# Nanobody design against PncC

The target is nicotinamide-nucleotide amidohydrolase PncC, a bacterial enzyme involved in recycling NAD. The binding site combines a helical face with neighbouring strands and loops, and the binder is a 120-residue nanobody (VHH). All structures and binding changes described here are computational predictions, not experimental observations.

Target sequence: MKKVSDILAFLKAQELILTTAESCTAGRIIHLLAKISGSGECLDAGYVVYSVEAKKRLLGVKQQTIDCFTLTSEEVAREMVEGALKDSTANVVVATTGVAGPESIDGIPKGTVCFGWGFKQSKKLIVYTETKHFNGTRTQVLTKAARYALSRIPVLHKKLSSKKKDS

Starting nanobody: EVQLVESGGGLVQAGGSLRLSCAASGFTFSTANMYWYRQAPGKEREWVAAINPKGMSIYADSVKGRFTISRDNSKNTVYLQMNSLKPEDTAVYYCNVKVYKGGIVTGEYWGQGTQVTVSS

Predicted starting complex, target first:
């Protein structure tokens, strides 16, 4: 897993401004970057949307999506990304929603985290989503999820740049 | 083994309609969420629509109001009705499923795709 400082250097080099939309990770993602001096140049906002009503009110997550796919879903993560990107000046957003434990919720095992990553390219929004399962205590799950969320940004961004060159 | 086979693609004039089908096998279809994605040449594959086991559905903004996803659990088939087609809808359309065991994703599967071409 890449060091958080390498992720920050990548953000600076690519002129990326990050916003986070965090449920289960509760600010851990933006905290990992904010610990590093000079990170403010790459950060716009950090949303912590714990309640259903906060997700709907602040990020525009639709009740229908929650009803169809539950709160811990890639579909909810996608809408969290879309809302955070619309509401902020960022050109990259990462979102998390999940079940950290100690109990499973809605038939979803503890340690399950759904991610969204959104990239603003010209007038288009490109969104990736993923579901991961992490073993460990509640704290270990949330820490692993936060680091994973950041580590995927360079991978997904390079994928977009590669496709752009090929077309 | 999980198999998804799309069909129903073709060439259509702008404003026209097509109905895509995806025949599924190798997993418990009646309990799975089903998805349509599309990929235009040189672009990333993008999500189009999703449907849960009970037939509740959601759509990408770019297709909302024009496309309808549906399913027939007795035939293990998911459909995409595409109306008011635009040249921008030109893409290979893919059926997708995530398979769970014990509540954990054990695999993600894609069909071979079906070409949709919308001419102006």

Numbering is sequential along each chain and follows no antibody scheme. In the starting model, the nanobody's CDR1 and CDR2 gather around target Q64, T65, C68, F69 and E75, while CDR3 reaches target E74, T131 and H133. The framework also takes part: binder W47 rests on target R78, and binder E44 lies against target I126, Y128, K159 and K163.

Each mutant is built on and compared with the template, meaning the best design at that point. Substitutions always refer to the nanobody.

## CDR3 at H133 and the patch around F69

Incorporating I104S is predicted to reduce affinity. In the template, this CDR3 isoleucine packs against H133 on a target strand. Serine only grazes the histidine, and the adjacent binder residue V105 loses its contact with target T131. A small polar side chain probably offers too little surface to hold this stretch of the loop against the strand. The starting design remains the template.

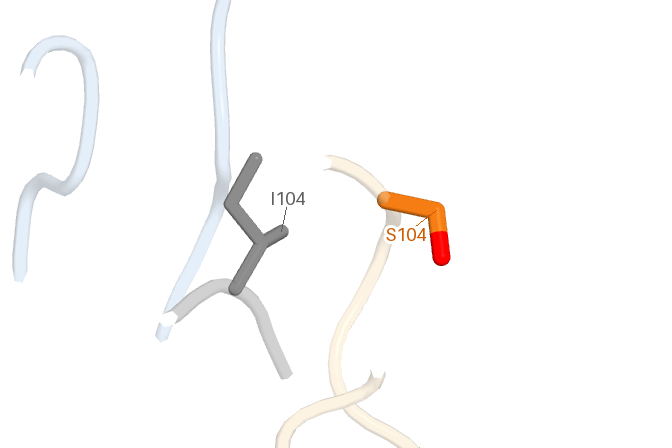
Close-up of I104S with the old binder laid onto the new pose, showing the old side chain in gray and the new one in orange; target residues, blue in these close-ups, are too distant to be drawn here. Here and below, any dashes link polar atoms that lie close in one sampled model; some don't hold up in repeat predictions, and the text doesn't count them.

Predicted binding after I58E is far worse than that of the template. I58, in CDR2, sits against target Q64, T65, F69 and E75, whereas the glutamate mutant cannot be placed on the target with any confidence. A likely cause is that the substitution removes a hydrophobic partner for F69 and brings a negative charge close to E75. It is not kept.

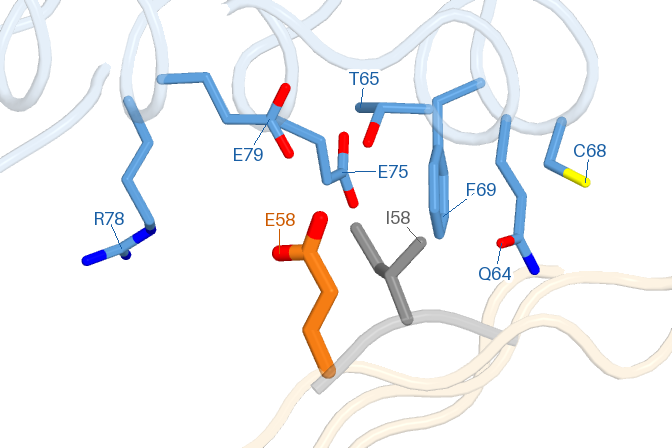
Close-up of I58E with target Q64, T65, C68, F69, E75, R78 and E79.

Mutant N33F/G102P behaves in the model as a severely compromised binder and is set aside. Before the change, N33 in CDR1 contacts target F69, and G102 in CDR3 just brushes target P109. Afterwards, the model finds no reliable binding arrangement. Phenylalanine might crowd F69, or proline might forbid a backbone shape that glycine allows, but the two effects cannot be separated.

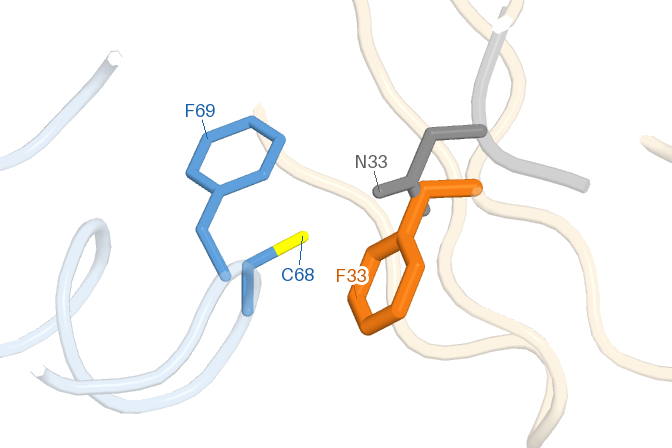
Close-up of N33F with target C68 and F69.

Incorporating I58L is expected to reduce affinity sharply, so isoleucine stays. Leucine touches target Q64, T65, F69 and E75 just as isoleucine does, and the contacts therefore do not explain the drop. The two side chains have the same size but branch at different carbons. Together with the glutamate result, this suggests that the position is sensitive to shape and that hydrophobicity alone is not enough.

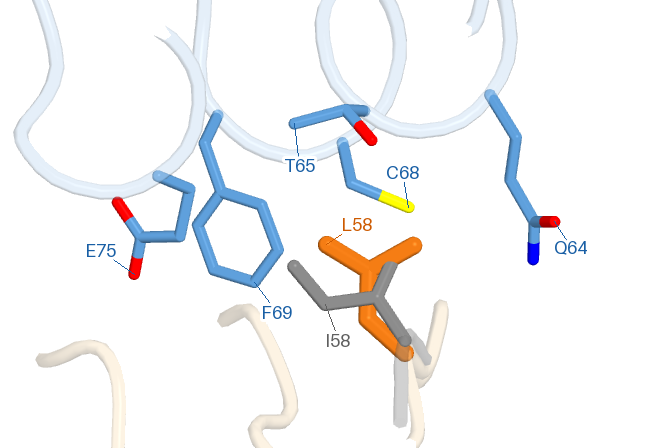
Close-up of I58L with target Q64, T65, C68, F69 and E75.

## CDR3 beside E74 and P109

Computed binding after K98H/G103Y is much weaker than that of the template, which stays unchanged. Binder K98 forms a salt bridge with target E74, while histidine, shorter and mostly uncharged at neutral pH, hardly reaches it. At position 103, tyrosine lies against target P109, which glycine only skims. The lost charge pair is a plausible cause, although the tyrosine could also disturb the loop, and this mutant does not distinguish between them.

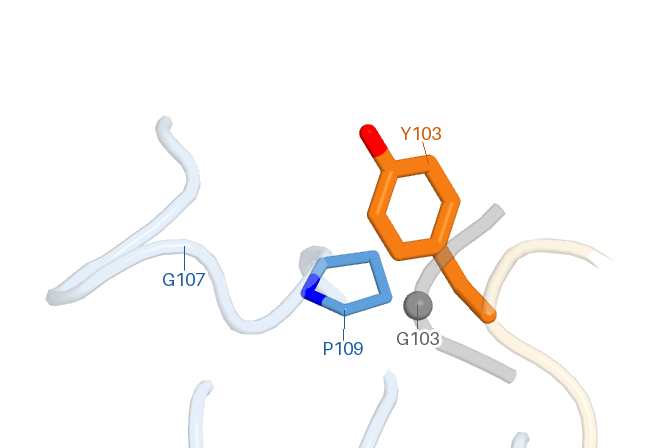
Close-up of G103Y with target G107 and P109.

Mutant G103S is modelled as a poorer binder and is not carried forward. Serine makes fuller contact with target P109 than glycine does, but binder V105 comes away from target T131. A side chain at 103 may shift the loop, trading a contact on the strand for one at the edge of the site. Both mutants that add contact with P109 lose ground, so filling that space brings no evident benefit.

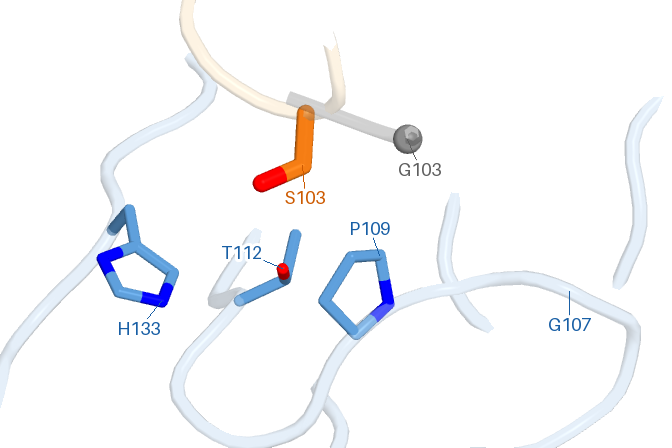
Close-up of G103S with target G107, P109, T112 and H133.

## CDR2 around C68 and F69

Incorporating N52Y is predicted to cause a large loss of affinity. The template's asparagine hydrogen-bonds to the backbone of target C68 and also lies against F69. With tyrosine, no dependable complex emerges. The ring is probably too large for this spot and cannot put a hydrogen-bonding group where the short amide holds one. The substitution is dropped.

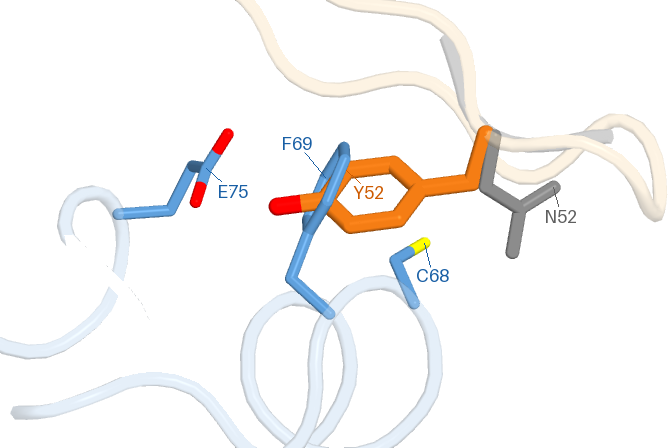
Close-up of N52Y, with the mutant laid onto the earlier design's pose and target C68, F69 and E75 drawn.

Modelled binding after N52R/S57P falls far below that of the template, and neither substitution is retained. Both positions hydrogen-bond to the target: N52 to the backbone of C68, and S57 through its own backbone to Q64. The mutant's placement is too uncertain for its contacts to be read. Arginine is much longer than asparagine, and proline restricts the backbone and lacks an amide hydrogen, so either could be responsible.

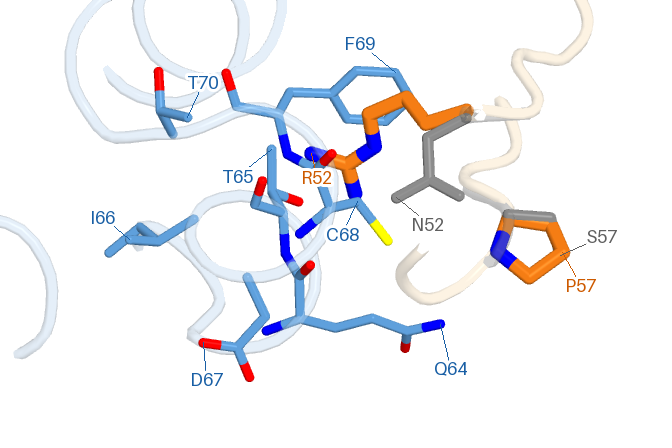
Close-up of N52R/S57P, with the mutant laid onto the earlier design's pose and target residues Q64 through T70 drawn.

Mutant N52D behaves computationally as a much weaker binder, and asparagine is kept. Aspartate has nearly the same shape, yet it too leaves the complex without a trustworthy model, so bulk cannot be the whole story at this position. Asparagine can donate a hydrogen bond to a backbone carbonyl, while aspartate cannot and adds a negative charge beside target F69. All the substitutions at 52 are consistent with a need for a short, neutral donor facing target C68.

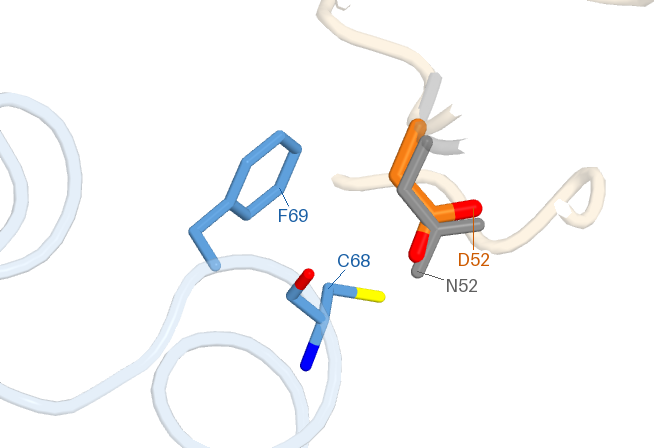
Close-up of N52D with target C68 and F69.

Incorporating A50F is expected to lower affinity greatly. The methyl group of A50 touches target F69, and with phenylalanine in its place the nanobody has no well-defined position on the target. Aromatic rings often pair well, but binder N33, N52 and I58 already surround F69 and probably leave no room for another ring. The template is unchanged.

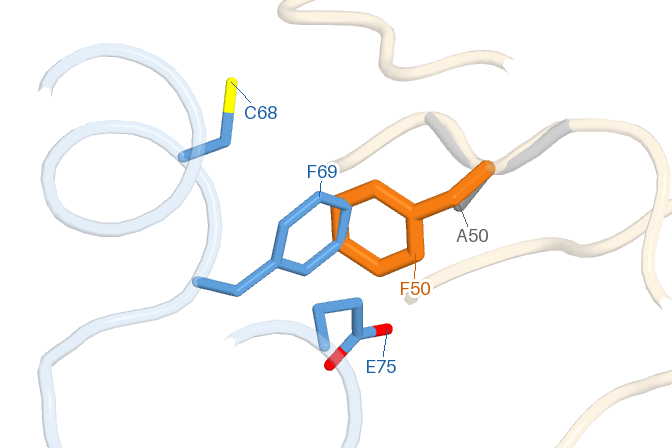
Close-up of A50F, with the mutant laid onto the earlier design's pose and target C68, F69 and E75 drawn.

Predicted binding after A50V is better than that of the template. Valine keeps the contact with target F69, although binder I58 no longer touches target T65. The improvement comes without any new partner residue, so it may reflect a snugger fit against F69. The gap seems to have room for valine's extra methyl groups but not for a phenyl ring. A50V becomes the template.

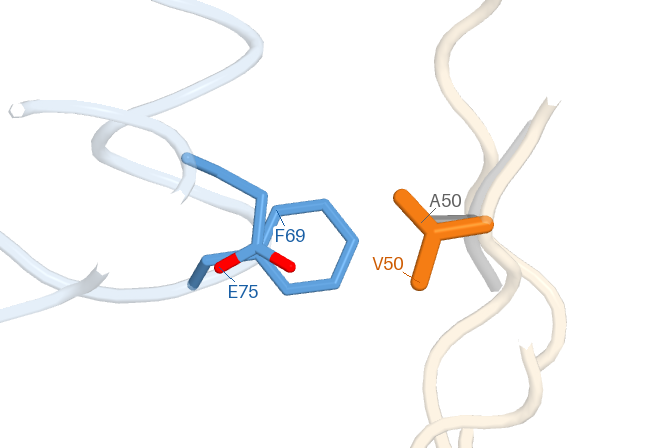
Close-up of A50V with target F69 and E75.

Mutant I58V, built on A50V, is computed to be a weaker binder and is discarded. Isoleucine in this template contacts target Q64, F69 and E75, whereas the shorter valine retains only F69. An unfavorable approach between binder K43 and target K124 also disappears, evidently without making up the difference. Given the leucine and glutamate results, position 58 appears to need both the reach and the branching pattern of isoleucine.

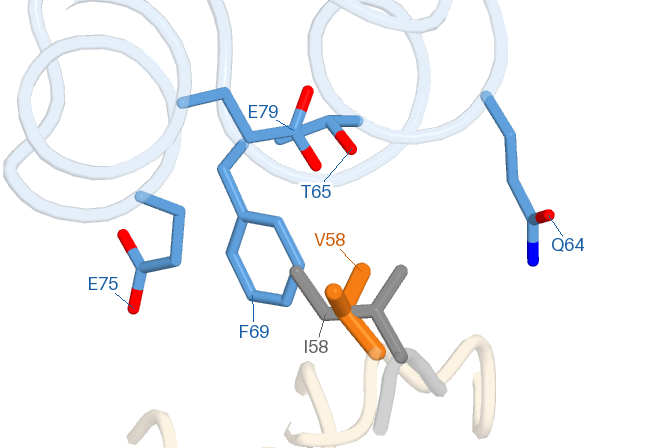
Close-up of I58V with target Q64, T65, F69, E75 and E79.

## Along CDR3 and the edge of CDR2

Incorporating I104P is predicted to reduce affinity substantially. Proline still lies against target H133, but the interface changes elsewhere: binder S57 loses its backbone hydrogen bond to target Q64, and binder V50 picks up target E75. Constraining CDR3 may tilt the whole nanobody. With serine also faring poorly, position 104 seems to prefer a sizeable hydrophobic side chain on an ordinary backbone. I104 is retained.

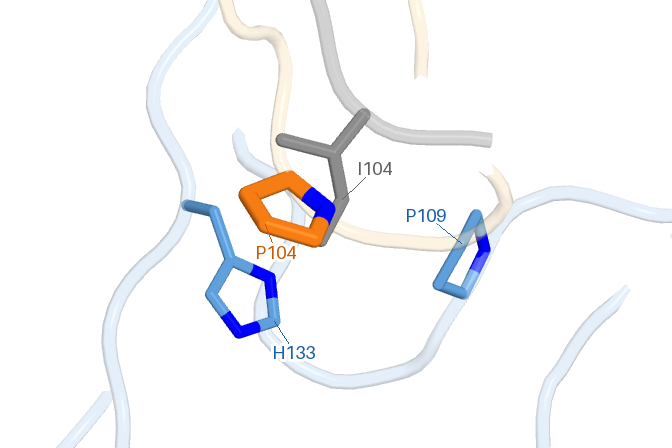
Close-up of I104P with target P109 and H133.

Computed binding after Y100K is stronger than that of the template. Neither tyrosine nor lysine at this CDR3 position makes a consistent contact with the target, so the contacts offer no explanation. An effect on loop shape, or longer-range attraction to the site's glutamates, is possible but speculative. The template is now A50V/Y100K.

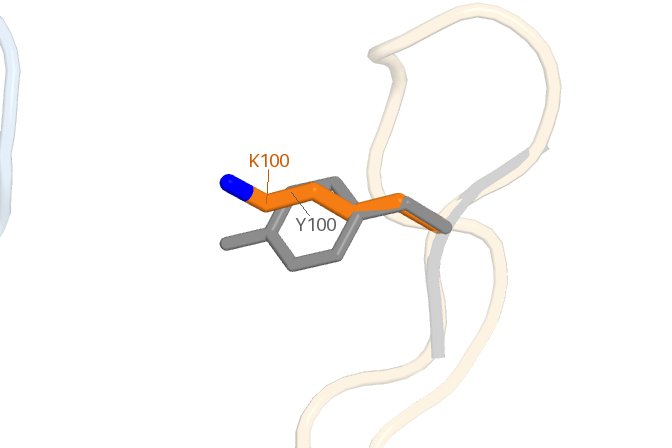
Close-up of Y100K, with no target residue near enough to be drawn.

Mutant M56G/V99P behaves in the model as an improved binder. M56 in CDR2 packs against target C68, while glycine only lightly touches C68 and F69. Position 99 in CDR3 has no persistent target contact as either valine or proline. Elsewhere, binder I58 gains contacts with target Q64 and T65, and binder E44 loses target Y128. Glycine may let CDR2 settle closer, or proline may steady CDR3, but neither is tested alone. Both join the template.

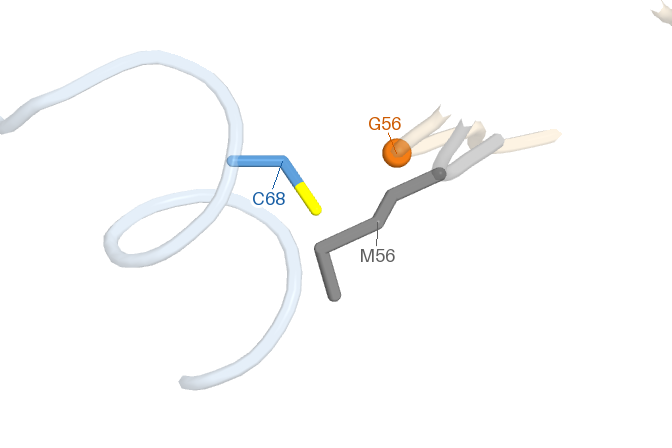
Close-up of M56G with target C68.

Incorporating K98T is expected to weaken binding markedly, and lysine stays. In the template, K98 both packs against target E74 and forms a salt bridge with it. Threonine, short and neutral, makes no lasting contact with the target. Because this substitution stands alone, it supports the inference from K98H/G103Y that the site needs a long, positively charged side chain opposite E74.

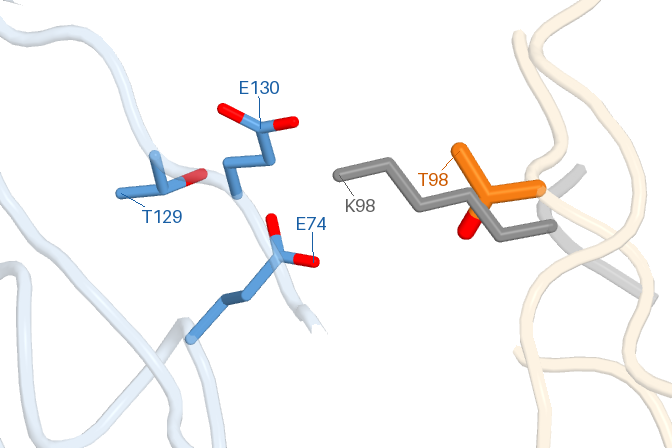
Close-up of K98T with target E74, T129 and E130.

## The complete interface

The best design overall is A50V/M56G/V99P/Y100K. It is predicted to bind far better than the starting nanobody, and its interface is modelled with confidence.

Final nanobody: EVQLVESGGGLVQAGGSLRLSCAASGFTFSTANMYWYRQAPGKEREWVAVINPKGGSIYADSVKGRFTISRDNSKNTVYLQMNSLKPEDTAVYYCNVKPKKGGIVTGEYWGQGTQVTVSS

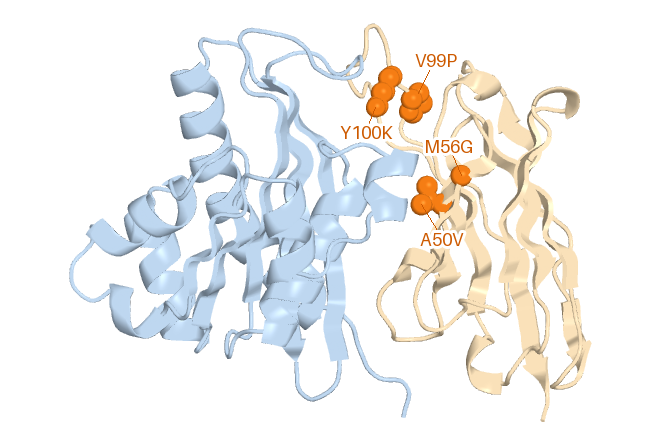
The whole final complex, with the target in pale blue, the binder in pale orange and the side chains that differ from the start as orange spheres.

## What the target wants from a binder

The predictions favor a closely fitted cluster around target F69, formed by binder N33, V50, N52 and I58. Position 50 does best with a modest hydrophobic side chain, valine, which in the final model also touches target E75. Position 58 prefers isoleucine even to its close relatives. Position 52 prefers the short, neutral amide that hydrogen-bonds to the backbone of target C68, with the backbone of binder S57 bonding to target Q64 nearby.

In CDR3, the predictions favor lysine at 98 opposite target E74, glycine at 103, and isoleucine at 104 against target H133, with binder V105 resting on target T131. Lysine at 100 and the M56G/V99P pair are also favored, although they make little or no direct contact. Binder Y35 hydrogen-bonds to target E75, W47 rests on target R78, and E44 contacts target I126, L160 and K163, but these positions are untested.

The changes to avoid, by these predictions, are aromatic rings at 50 or 52, acidic residues at 52 or 58, a short neutral residue at 98, and serine or proline at 104.